Mutating a nanobody against a bacterial lipoyl-binding domain

The target was a bacterial protein containing a lipoyl-binding domain. Its binding site spanned several strands and neighboring loops, mixing hydrophobic and charged side chains.

Target sequence: MQNENELRKLNIDETIYETEVPDSFNKRWIPPDIRLVNAFIPGTVVEVKTTAGTVVKEGDVLLILDAMKMYNEITAPVSGTVDVVAVSAGERVEKNQLLVRLK

The binder was a nanobody, numbered here sequentially along its chain, as is the target.

Starting sequence: QVQLQESGGGLVQAGGSLRLSCAASGSVDHDDVVTWYRQAPGKQREWVATMLEDDGIFYASSVEGRFTLSRDNAKNTVYLQMNSLKPEDTAVYYCNLFDDSDKYWGQGTQVTVSS

Co-folded model of the target and the binder:
Amino acid sequence: MQNENELRKLNIDETIYETEVPDSFNKRWIPPDIRLVNAFIPGTVVEVKTTAGTVVKEGDVLLILDAMKMYNEITAPVSGTVDVVAVSAGERVEKNQLLVRLK
Amino acid sequence: QVQLQESGGGLVQAGGSLRLSCAASGSVDHDDVVTWYRQAPGKQREWVATMLEDDGIFYASSVEGRFTLSRDNAKNTVYLQMNSLKPEDTAVYYCNLFDDSDKYWGQGTQVTVSS
């Protein structure tokens, strides 16, 4: 329908702002820091493959999440150094819970 | 080294509010990530909310819209404002601080929500 309204939404190298969002509580958040690695689904941490101080490249596997009977590799979204590992093997995690922060 | 002290728990009726505090003493640094967890009897520990040093904040879906994190840097204290409390929120609430290689835990504060 009105393509121009949706089309002028921002394309940011790291973050997509445009989405279909509820009116009341989202518009003004700070763009997500791409160095934040949060759980996109609930699950159980099977294995943590990194530690604070480790240099990683985009795509390196940081941990394995068991969700819906599948092992999901959680990877680094950018190159950087692991700053915080906020979870341990065996821990149940929820959607949006911080797993790893890079710096 | 960091020492954490939770406070503010208590007994409250459903629909009520409480404010929990997590006070940190010692060398609190820029790498600090403060996380609240809770654990009800017979259940696994559950993530509640996380605050980053740059005030990025994330909430579990079960509490989003009802709980609010804030920080008073002058007091090295993170607050968890809990509104519209439900009996399901009954638990011991723990704050945790992640520093580079170390985790610091408080001893927990009991929140009991009666119906």

All structures and binding outcomes below were computed, and none was measured. Each mutant was compared with the parent sequence, meaning the best design so far, and was kept only if it ranked higher.

The first mutant combined D100G and S101N in CDR3. Binder Asp100 lay near the like-charged target Asp83, while Ser101 made no steady contact. Computationally, the mutant bound unfavorably compared with the parent sequence. It could not be placed reliably, so the contacts offered no explanation.

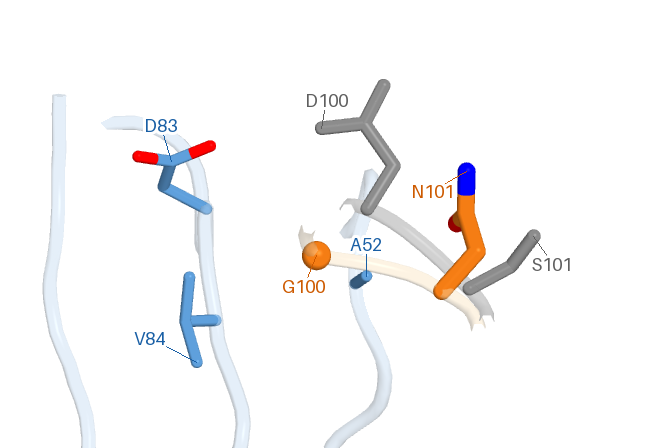
D100G and S101N overlaid on the parent's pose near target Ala52, Asp83 and Val84, with old side chains gray, new ones orange and target residues blue. The close-ups each come from a single predicted structure, whose polar contacts are dashed; the text counts only contacts that most of the models share.

Next came F58W and D100E. Binder Phe58, in CDR2, rested against target Leu36, and Asp100 still faced target Asp83. In the model, the pair appeared to compromise binding, and the pose became uncertain. Tryptophan adds bulk and glutamate keeps the negative charge, but neither could be blamed alone.

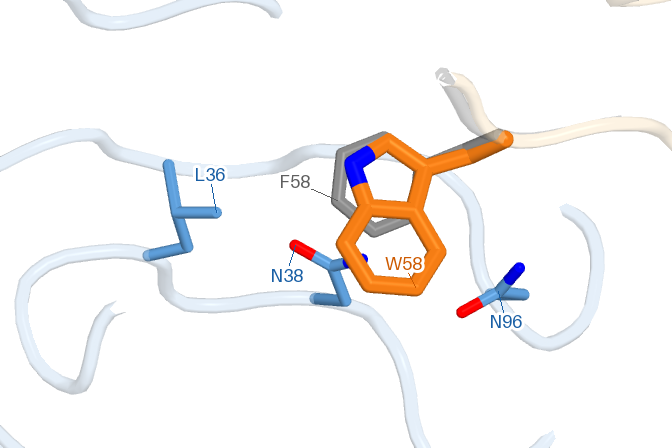
F58W overlaid on the parent's pose near target Leu36, Asn38 and Asn96.

D31K and F58D changed CDR1 and CDR2 together. Binder Asp31 sat near target Asp83 and made a salt bridge and backbone hydrogen bond with target Arg101, while Phe58 touched target Leu36. Introduced into the binder, they lowered the predicted affinity, leaving no dependable pose. Either reversing a salt-bridged charge or putting a charge beside leucine could have been costly.

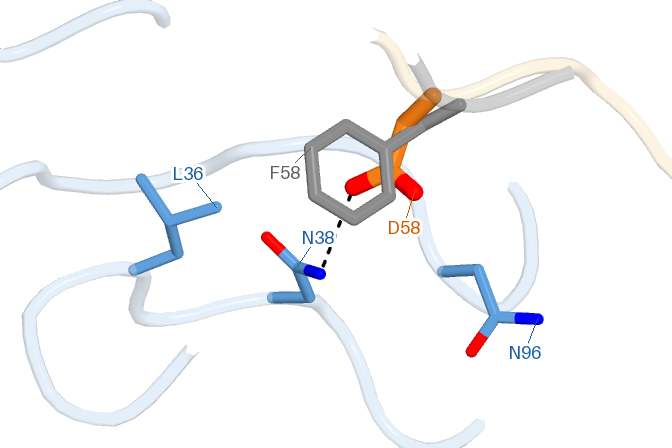
F58D near target Leu36, Asn38 and Asn96.

F58Y added just a hydroxyl to the binder ring lying against target Leu36. The predicted effect was weaker binding. No clear pose emerged, but the result suggested that this spot disfavored even a little extra size or polarity.

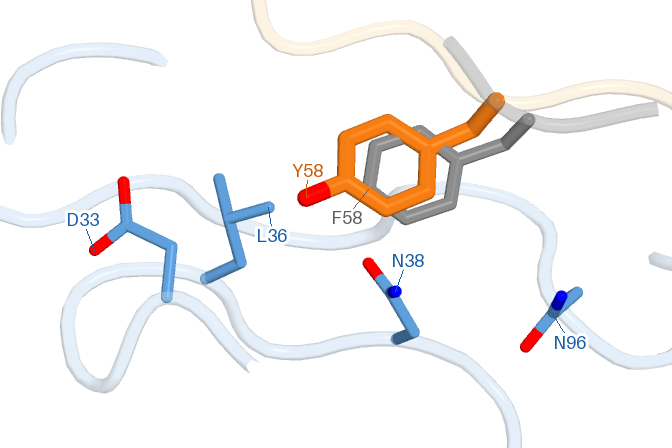
F58Y near target Asp33, Leu36, Asn38 and Asn96.

K103H replaced a CDR3 lysine that hydrogen-bonded to target Ser88. Computationally, this mutant bound less well than the parent sequence, and its placement was unresolved. The shorter histidine may have failed to reach the serine.

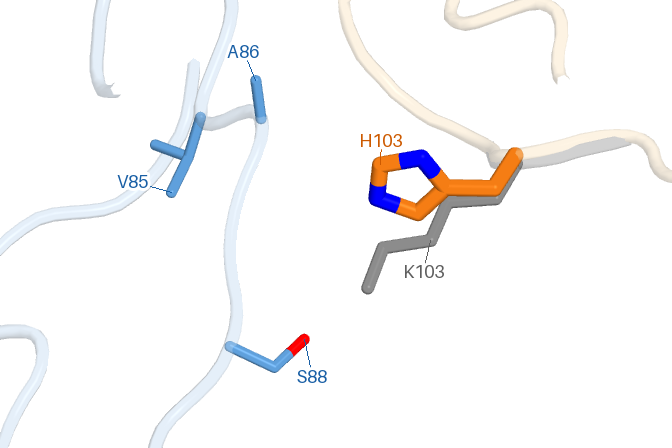
K103H overlaid on the parent's pose near target Val85, Ala86 and Ser88.

F98R was then paired with S101N. Binder Phe98 lay across target Val84, Val85 and Ala86, whereas Ser101 had no regular partner. By the calculation, the pair appeared to boost binding, and the mutant became the parent sequence. Arg98 packed against target Ala86 and Val87 and hydrogen-bonded to target Ser88 and the backbone of Val85 and Ala86. Asn101 touched target Ala52 and bonded to its backbone. Elsewhere, binder Tyr37 gained contact with target Glu91, and binder Leu52 with target Leu98 and Arg101. Both new side chains supplied hydrogen bonds that plausibly anchored CDR3, though their contributions were not separated.

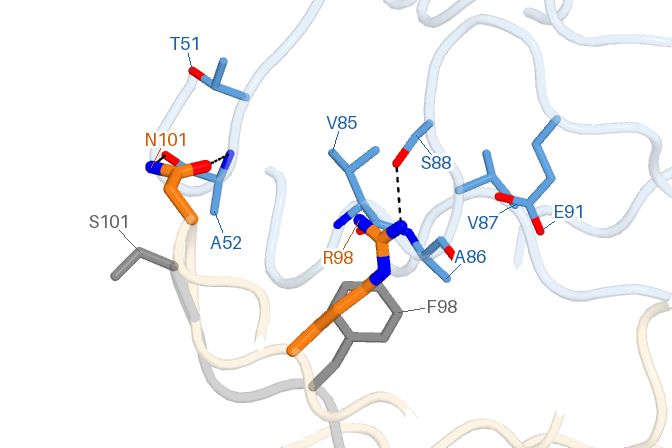
F98R and S101N near target Ala52, Val85, Ala86, Val87 and Ser88.

D31Y and D100G followed. Binder Asp31 by now had no steady contact, while Asp100 remained near target Asp83. Together they gave an improved predicted affinity and were carried forward. Tyr31 found no partner, and Gly100 only grazed target Ala52. Relief of charge repulsion was a plausible reason, although D100G had also been in the unfavorable first mutant, so any benefit seemed to depend on context.

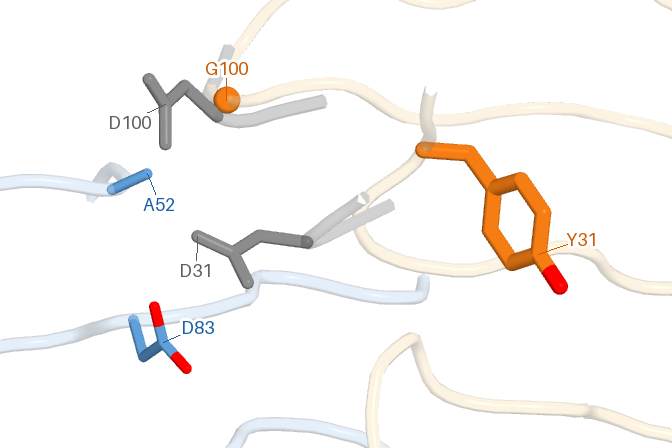
D100G and D31Y, with target Ala52 and Asp83.

G100T put a branched side chain on the binder glycine that brushed target Ala52. The computed effect was much weaker binding, with no trustworthy pose. The loop may have needed the small size or backbone freedom of glycine.

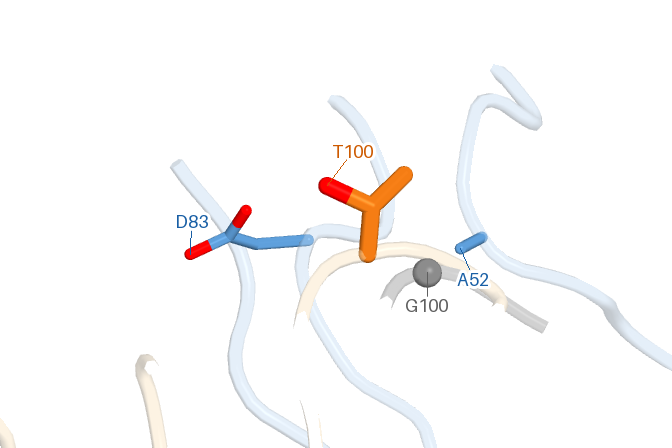
G100T near target Ala52 and Asp83.

L52A shortened a CDR2 leucine that leaned on target Leu98 and Arg101. Computationally, the mutant bound favorably and became the parent sequence. Binder Ala52 made a backbone hydrogen bond with target Arg101. That arginine traded a salt bridge with binder Asp54 for one with binder Asp32, which also came near target Asp83, and binder Thr50 regained contact with target Leu98. Less bulk probably let the backbone settle closer.

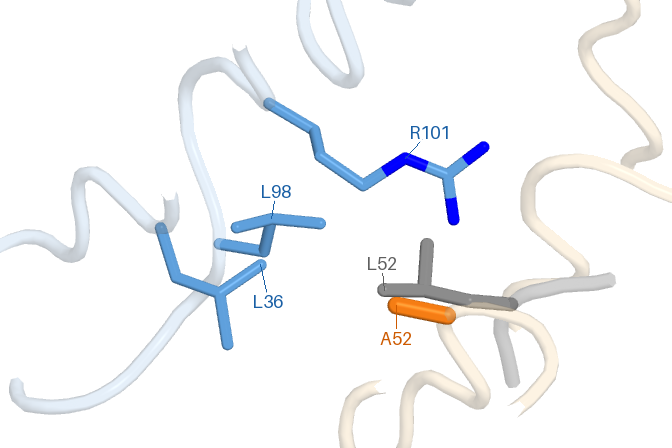
L52A near target Leu36, Leu98 and Arg101.

V33I, E53I and D55Y were tested together. Binder Val33 touched target Val84, and Glu53 formed a salt bridge with target Arg101. Binder Asp55 bridged to target Arg35 and Arg101, touched Leu36 and lay near Asp33. In the model, the trio appeared to compromise binding severely. Ile33 extended its contacts to target Ala86 and Leu98, Ile53 had no partner, and Tyr55 lay against target Leu36 and Arg101. The added packing may not have offset losing both acids, or it may have crowded the site.

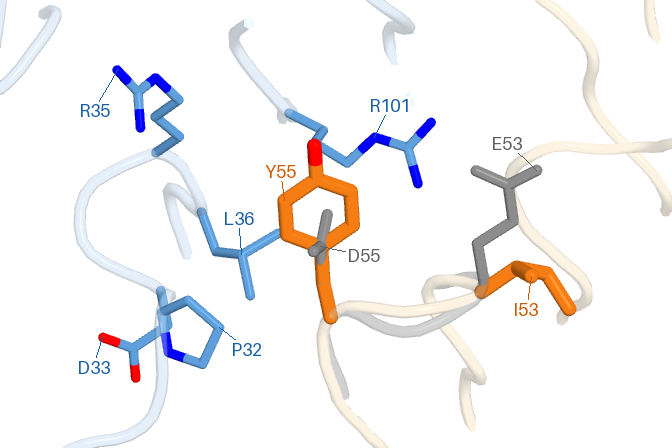
D55Y and E53I near target Asp33, Arg35, Leu36 and Arg101.

G56N altered a CDR2 glycine with no lasting target contact. It left the predicted affinity about the same and was not kept. Asn56 reached target Leu36, and binder Glu53 paired with target Arg35 while approaching Asp33. However, binder Asp55 lost target Leu36, and both it and binder Asp32 lost their salt bridges to target Arg101. Gains and losses apparently canceled.

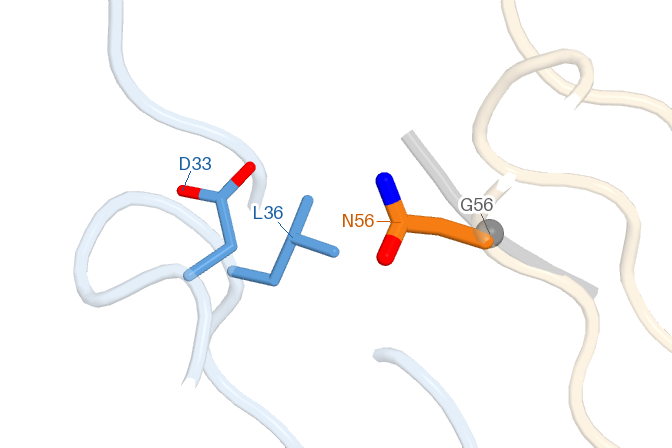
G56N near target Asp33 and Leu36.

D55M and F58A changed the binder aspartate bridging target Arg35 and Arg101 and the ring now touching target Leu36 and Asn38. The predicted effect was far weaker binding. Met55 spread over target Asp33, Arg35, Leu36 and Arg101, and binder Arg98 gained target Val84, but Ala58 only skimmed target Asn96. The missing ring was a plausible cause, although the pair could not establish that.

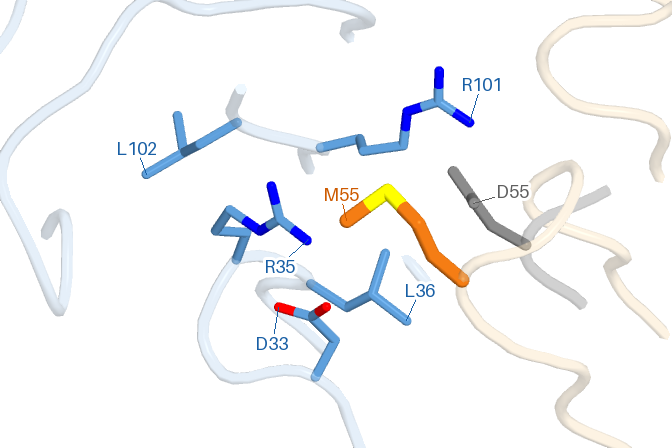
D55M near target Asp33, Arg35, Leu36 and Arg101.

F58G, on its own, removed the ring from target Leu36 and Asn38. Computationally, the mutant bound far less well than the parent sequence. Gly58 held no contact. Together with the earlier substitutions, this suggested that phenylalanine had the size and nonpolar character this patch favored.

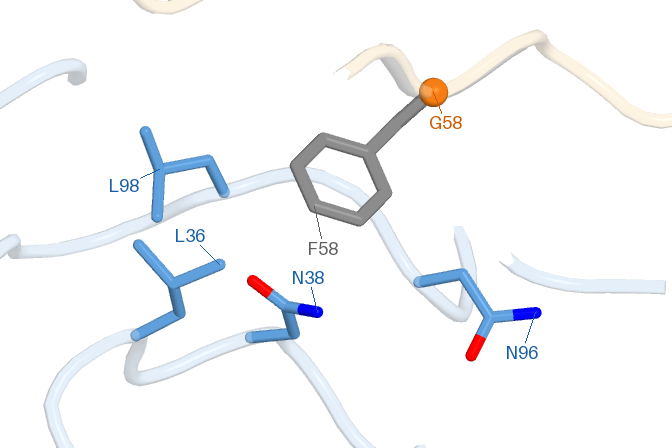
F58G near target Leu36, Asn38, Asn96 and Leu98.

Another mutant combined D55L, G56N and K103Q. Binder Asp55 held its salt bridges and Leu36 contact near target Asp33, Gly56 had no partner, and Lys103 now only grazed target Ser88. By the calculation, the combination appeared to boost binding, and it became the parent sequence. Leu55 made no steady contact, Asn56 rested on target Leu36, and Gln103 still just brushed target Ser88. Binder Glu53 paired with target Arg35, near Asp33, and binder Arg98 gained target Val84. Since G56N alone had been neutral, the gain presumably required at least one other mutation, perhaps by removing an acid near target Asp33. The Asp55 salt bridges were evidently dispensable here.

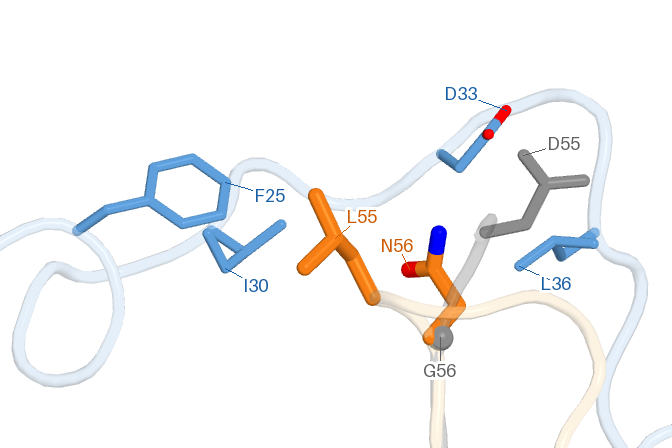
D55L and G56N near target Phe25, Ile30, Asp33 and Leu36, with the old binder overlaid on the new pose.

H30K replaced a CDR1 histidine that had no steady target contact. Predicted affinity was conserved, and the parent sequence stayed. Lys30 found no partner either, which probably explained the indifference.

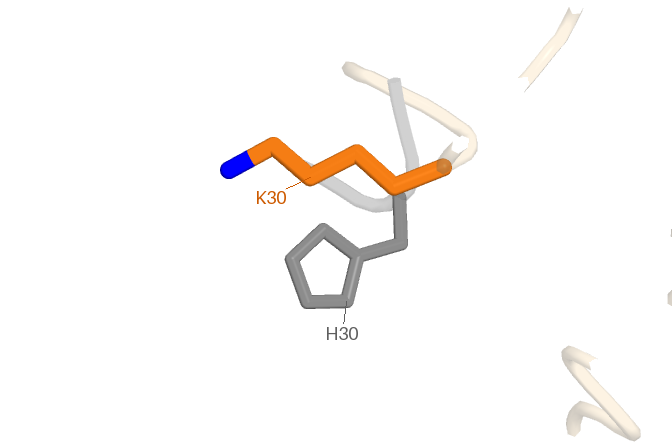
H30K, with no target residue close enough to be drawn.

A52Q enlarged the binder alanine that touched target Leu36 and hydrogen-bonded through its backbone to target Arg101. The expected effect was much weaker binding. Gln52 pressed against target Leu98 and Arg101, as leucine had, and the backbone bond disappeared. Binder Glu53 moved away from target Arg35 and Asp33, and binder Arg98 lost target Val84. A longer side chain again seemed to hold the loop away.

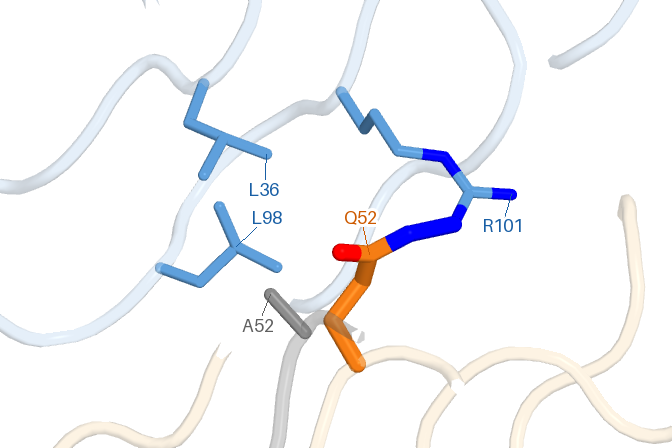
A52Q near target Leu36, Leu98 and Arg101.

R98L replaced the binder arginine that lay along target Val84 to Ser88 and hydrogen-bonded there. Computationally, this mutant bound much less well than the parent sequence and had no reliable pose. Leucine, like the original phenylalanine, cannot make side-chain hydrogen bonds, which supported a central role for those of arginine.

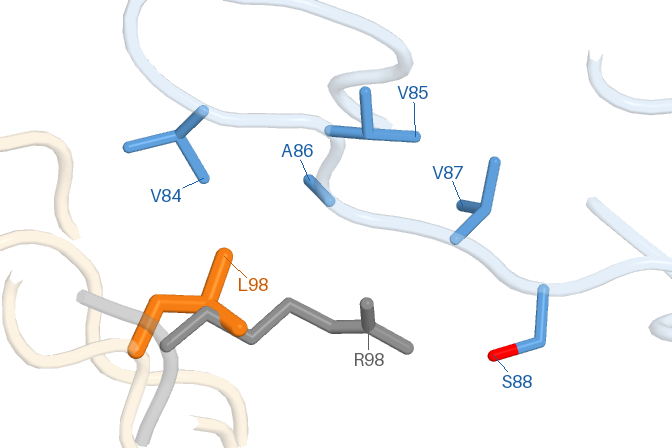
R98L overlaid on the parent's pose near target Val84, Val85, Ala86, Val87 and Ser88.

E53D shortened the binder glutamate that paired with target Arg35 and lay near target Asp33. In the model, it appeared to boost binding, and it was kept. Asp53 lost the salt bridge yet remained near the like charge, so the contacts did not explain the gain.

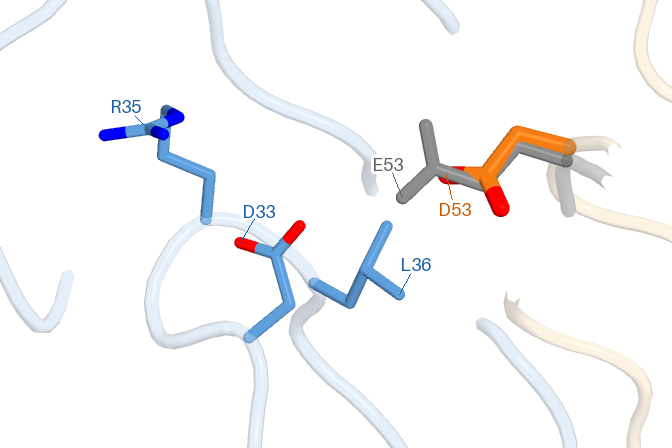
E53D near target Asp33, Arg35 and Leu36.

That mutant was the best overall, carrying D31Y, L52A, E53D, D55L, G56N, F98R, D100G, S101N and K103Q. It was predicted to bind far better than the starting sequence, with a confidently modeled interface.

Final sequence: QVQLQESGGGLVQAGGSLRLSCAASGSVDHYDVVTWYRQAPGKQREWVATMADDLNIFYASSVEGRFTLSRDNAKNTVYLQMNSLKPEDTAVYYCNLRDGNDQYWGQGTQVTVSS

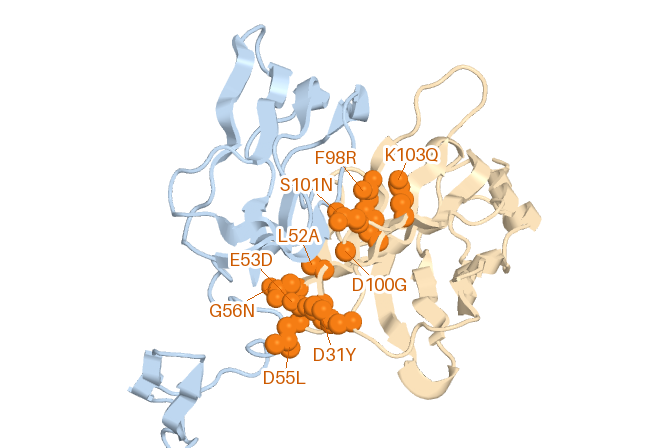
The final complex, with the target pale blue, the binder pale orange and side chains that differ from the start as orange spheres.

For this target, the predictions favored arginine at binder position 98, packing along and hydrogen-bonding to the target stretch from Val84 to Ser88. They favored phenylalanine at 58 against target Leu36 and Asn38, a small residue at 52 so the backbone could bond to target Arg101, glycine at 100 and, for unclear reasons, aspartate at 53. Binder Asn101 against target Ala52 and Asn56 against target Leu36 added contacts, although both were adopted only in combinations. Untested alone but part of the modeled interface were binder Val33 on target Val84, Thr50 on target Leu98, Tyr37 on target Glu91, and Trp47 on target Glu94, Asn96 and Gln97. The predictions disfavored bulk at binder positions 52 and 100, every replacement tried for Phe58, and a purely hydrophobic residue at 98. Overall, they favored close fit and backbone hydrogen bonds over accumulating salt bridges.